The target is a FaeA-like protein from Serratia: MKYKKHNAAFDKVMTALQVLSRVDCCPPDTLPPRDKWPKTRDIADYCDTNIYVSRYYLMKLVKKKKAHVSSVPDQKSLRWCIATPTRGGDISQ

The starting binder is a nanobody, numbered sequentially along its chain: QLQLVESGGGLVQAGGSMRLSCAASRNIVNLLMGWHRQAPGKQRELVAKIYEGTIIYADSVKGRFTISRDNTKNTVYLQMNSLKVEDTAVYYCAAENLLEFLKYWGQGTQVTVSS

All structures and effects on binding described here are computed, so they are plausible estimates rather than measurements.

The first variant, L98P/K103Q, alters the binder's CDR3, where L98 rests against target Q18 and K103 grazes target R87. The pair probably impairs binding severely. The variant cannot be placed reliably on the target, and the effects of the two changes cannot be separated. The starting design remains the incumbent.

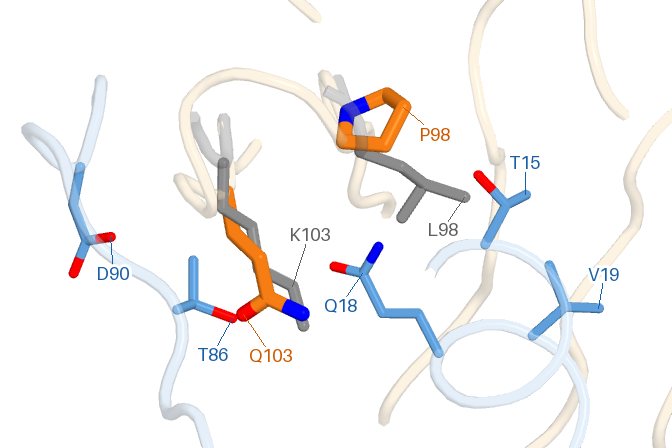
L98P/K103Q laid onto the earlier pose near target T15, Q18 and D90, with old side chains gray, new ones orange and target residues blue. In every panel, a dashed line is a polar contact in that particular model; the text counts only contacts that most of the models share.

N97->W replaces a CDR3 asparagine that has no stable contact with the target. Introduced into this binder, it is a predicted improvement for binding and is carried forward. The tryptophan only brushes target Q18, but binder E96 and the backbone of binder L99 now hydrogen-bond to that glutamine, and L99 meets target M14. The benefit may therefore come from a better-positioned loop.

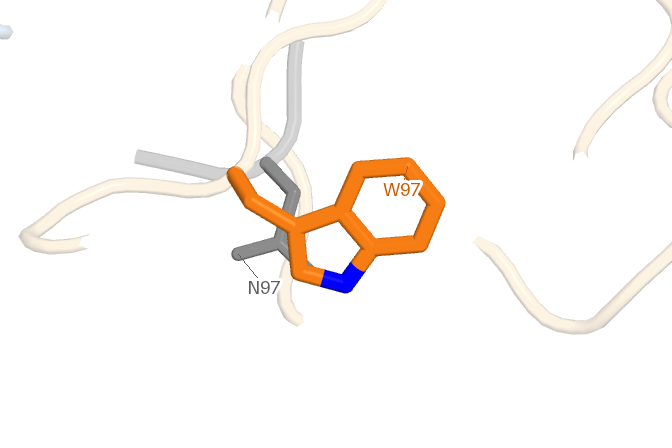
N97->W, with no target residue close enough to be drawn.

L99Q/F101K changes two hydrophobic CDR3 residues: L99 lies against target Y3, D11 and M14, and F101 against target M14, Q18 and I82. With both changes, the complex is predicted to be much weaker. No dependable binding mode emerges, plausibly because polar and charged side chains cover the nonpolar surface around target M14 poorly.

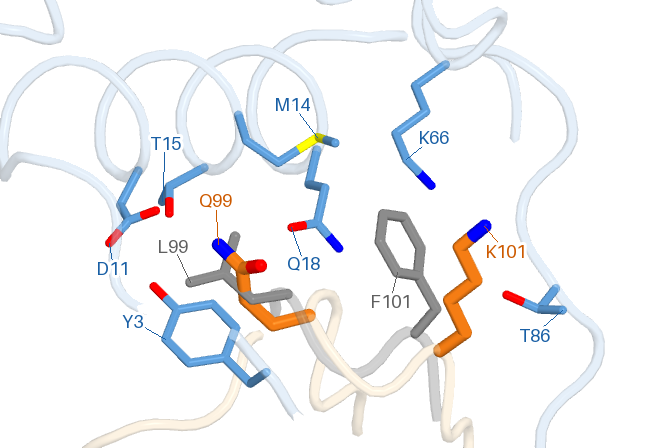
L99Q/F101K laid onto the earlier pose near target Y3, D11, M14 and Q18.

L99M/L102E replaces the same leucine beside target M14, together with binder L102, which skims target G88. In predicted binding, this variant underperforms the incumbent. Methionine keeps the leucine's partners, while the glutamate finds no lasting contact. Either methionine's flexibility or the new charge could be responsible, and the contacts do not settle which.

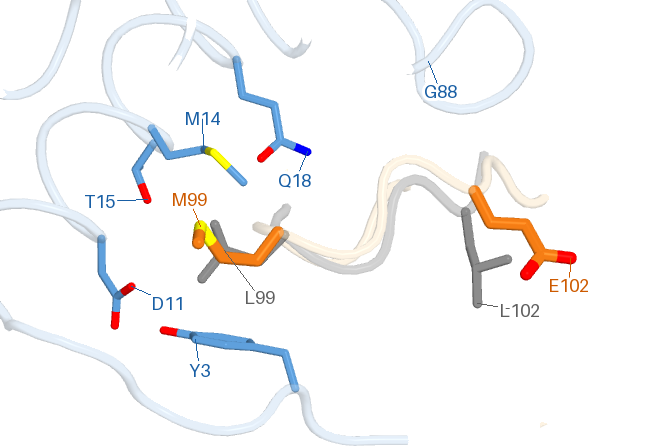
L99M/L102E with target Y3, D11, M14 and G88.

L99W/F101D puts a bulky ring and a short acid at the two binder positions covering target M14. This probably impairs binding greatly. The variant has no well-defined placement on the target. Tryptophan may crowd the site, and aspartate is unlikely to replace the nonpolar contact of a phenyl ring.

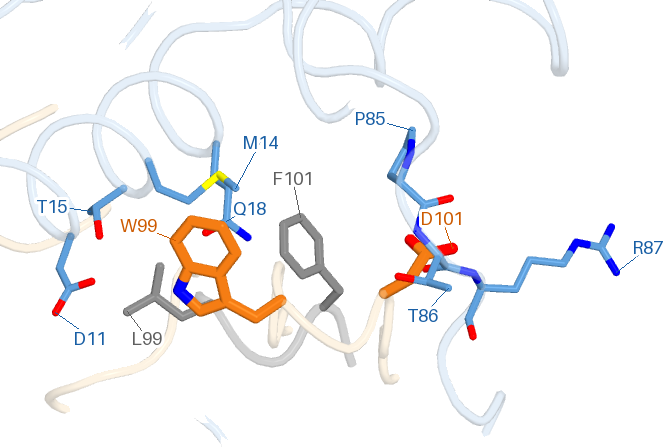
L99W/F101D laid onto the earlier pose near target D11, M14, Q18 and P85.

L98P/Y104F changes the CDR3 residues that touch target Q18 and I91, respectively. The pair is a computed improvement for binding, and the variant becomes the incumbent. P98 lightly touches target T15 and Q18, and F104 stays on I91. Elsewhere, binder L32 and I56 gain contacts with target Q18 and L20, and binder D59 pairs with target R22, while binder K49 loses its salt bridge to target D24. Proline may stiffen the loop usefully, although neither change is isolated. Its tolerance here suggests that the first variant suffered from K103->Q or from its different background.

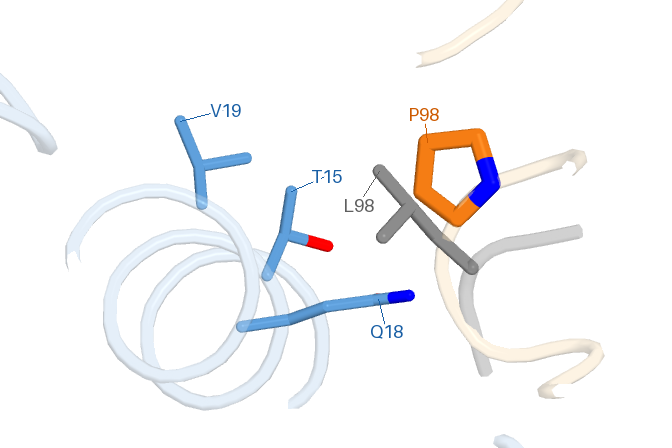
L98->P with target T15, Q18 and V19.

L99Y/K103T replaces the leucine contacting target Y3, D11, M14 and T15, and a lysine that now forms a salt bridge with target D24. When both changes are introduced, the modelled complex is far weaker. No reliable arrangement is found. Threonine cannot supply the charge, and tyrosine may be too large for the leucine's site.

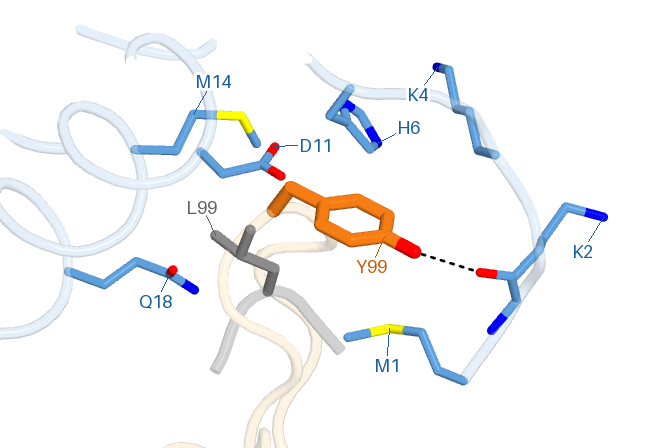
L99->Y with target residues including H6, D11, M14 and Q18.

K103R/F104Y exchanges the lysine paired with target D24 for arginine and returns tyrosine to the position on target I91. This variant's predicted binding outperforms the incumbent's, and both changes are kept. R103 retains the salt bridge and adds backbone-to-backbone hydrogen bonds with target G89 and I91, while Y104 still rests on I91. Arginine's longer reach may let it hold D24 while the main chain pairs with the target strand, though a contribution from tyrosine cannot be excluded.

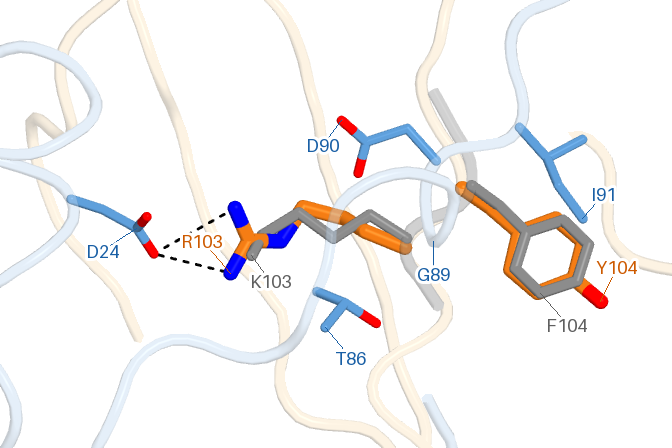
K103R/F104Y with target D24, G89, D90 and I91.

E96Q/R103Y removes two CDR3 charges, from the glutamate hydrogen-bonded to target Q18 and the arginine paired with target D24. In this binder, the pair is a large predicted setback. Q96 still bonds to Q18, and Y103 hydrogen-bonds to D24, but this position loses its salt bridge and its backbone bonds to target G89 and I91. The contacts point to position 103 as the likelier cause.

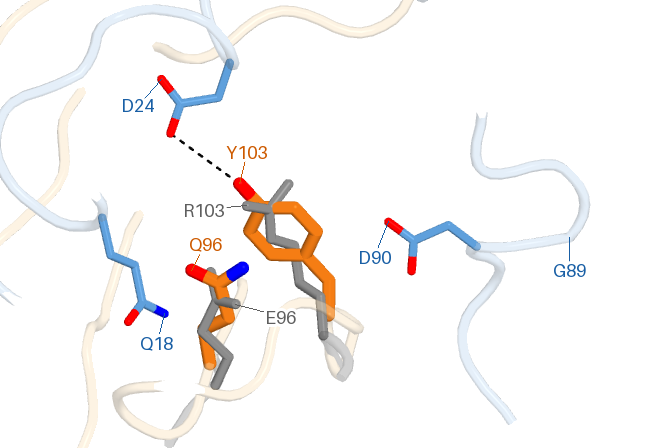
E96Q/R103Y with target Q18, D24, G89 and D90.

K49L/Y104D changes a CDR2 lysine that hydrogen-bonds to the backbone of target Q18, V19 and S21, along with the tyrosine on target I91. The resulting complex is expected to be much weaker, and its geometry is uncertain. Leucine's side chain cannot donate hydrogen bonds to the end of the target helix, and aspartate is a poor partner for isoleucine, so either change could be responsible.

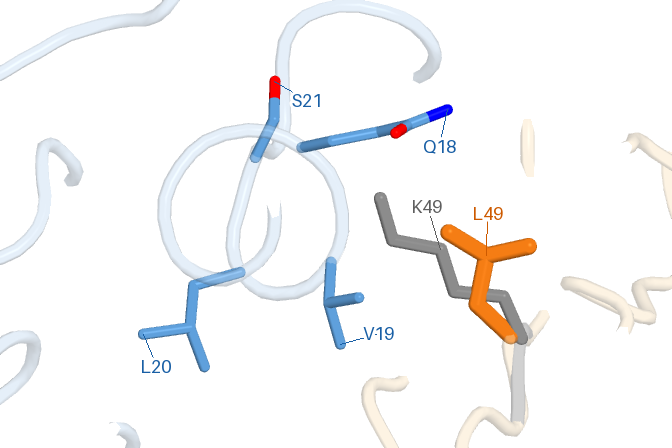
K49->L laid onto the earlier pose near target Q18, V19, L20 and S21.

T54I/R103Y alters a CDR2 threonine touching target V19 and the arginine that engages target D24, G89 and I91. Its computed binding falls far below the incumbent's. I54 keeps V19 and also reaches target Y46, while Y103 lies against target R87 and I91 without the arginine's polar bonds. Any benefit from the added packing appears too small to offset that loss.

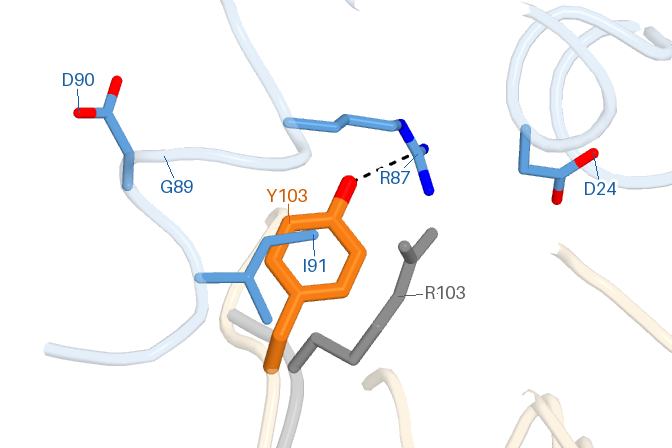
R103->Y with target D24, R87, G89 and I91.

Y51G/F101R replaces two aromatic residues: CDR2 Y51 on target V19, and F101, now nestled among target Y3, M14, Q18, I82 and P85. The combination probably impairs binding severely. No convincing complex is obtained. Glycine presumably leaves V19 less covered, and arginine brings a charge into mostly nonpolar surroundings.

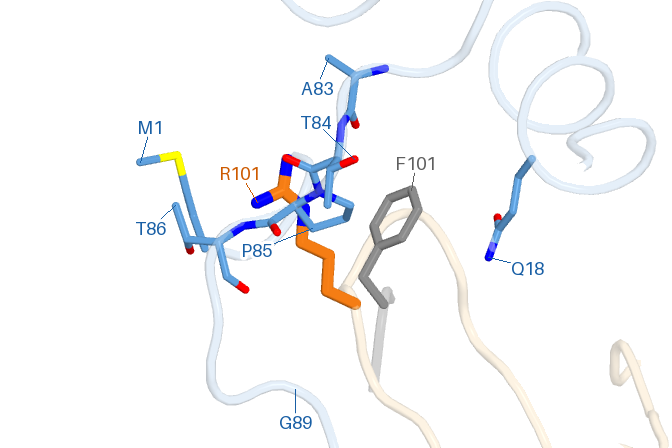
F101->R laid onto the earlier pose near target Q18, T84, P85 and T86.

L99V/R103F shortens the leucine lying across target Y3, D11, M14 and T15 and removes the charge facing target D24. Together, the changes are a major setback for modelled binding. V99 retains only D11 and M14 and loses the backbone hydrogen bond to target Q18, while F103 merely grazes target G89 and D90. Both sites seem to lose their grip.

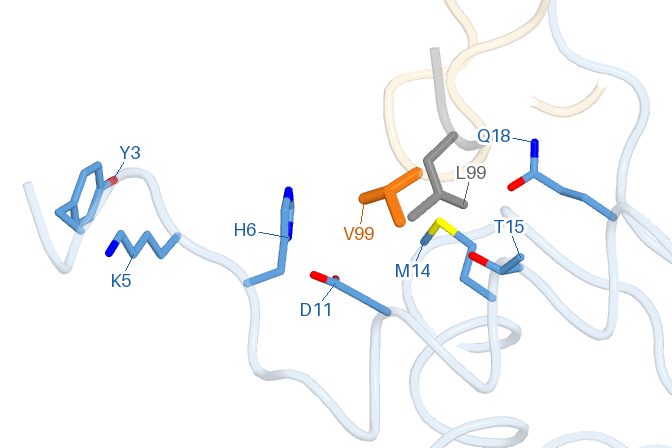
L99->V with target Y3, D11, M14, T15 and Q18.

R103->Y alone replaces the arginine that links target D24 with the backbone of G89 and I91. When it is introduced, the predicted complex is far weaker. Tyrosine hydrogen-bonds to D24 and touches target R87, but the salt bridge and backbone pairing disappear, including the bond from binder W105 to target I91. This change could by itself account for the two earlier variants containing it, and a neutral hydrogen bond appears to be no substitute for the charge pair.

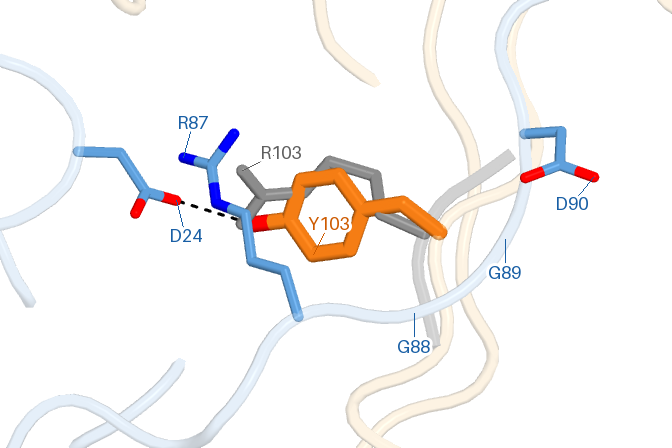
R103->Y with target D24, R87, G89 and D90.

Y104->S swaps the ring resting on target I91 for a small polar side chain. In predicted binding, the variant underperforms the incumbent by a wide margin. Serine scarcely reaches I91, and binder W105 loses its backbone bond to that residue. Since phenylalanine is tolerated here, the ring probably matters more than the hydroxyl.

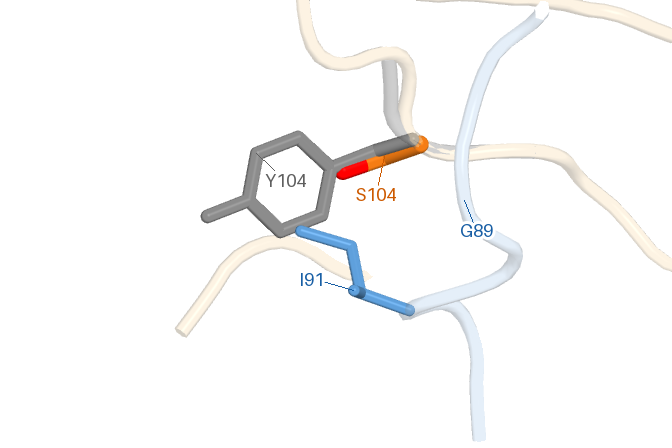
Y104->S with target G89 and I91.

E96->T shortens and neutralizes the CDR3 side chain that hydrogen-bonds to target Q18. It probably impairs binding greatly. Threonine makes only glancing contact with Q18, and binder H36 and I56 lose their contacts with target D24 and L20. It is likely too short to make the bond that both glutamate and glutamine can form.

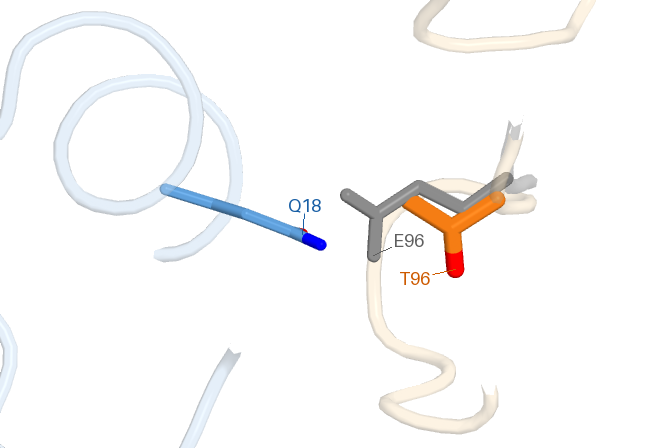
E96->T with target Q18.

The best design overall carries N97W/L98P/K103R and is predicted to bind far better than the start, with a confidently modelled interface: QLQLVESGGGLVQAGGSMRLSCAASRNIVNLLMGWHRQAPGKQRELVAKIYEGTIIYADSVKGRFTISRDNTKNTVYLQMNSLKVEDTAVYYCAAEWPLEFLRYWGQGTQVTVSS

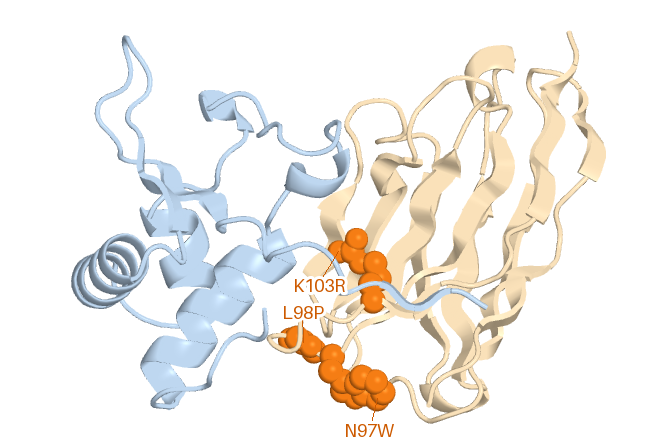
The whole final complex, with the target pale blue, the binder pale orange and side chains that differ from the start as orange spheres.

The predictions favor a binder whose CDR3 engages both the target helix around M14 and Q18 and the target strand around I91. On the helix side, they favor leucine at binder position 99 and phenylalanine at 101 for nonpolar packing, with glutamate at 96 reaching target Q18. On the strand side, they favor a positive charge at 103, apparently best supplied by arginine, to pair with target D24, and an aromatic ring at 104 to cover I91. Both seem to support backbone pairing with the target. Tryptophan at 97 helps, perhaps by shaping the loop, and proline at 98 is compatible with it.

Outside CDR3, the favored design keeps binder K49 bonded to the end of the target helix, Y51 on target V19, and D59 paired with target R22 and K36, although none of these is tested alone. The predictions argue against uncharged residues at binder position 103 and short side chains at 96 or 104. On the less direct evidence of paired changes, they also disfavor charge at 101 and polar, smaller or aromatic replacements at 99.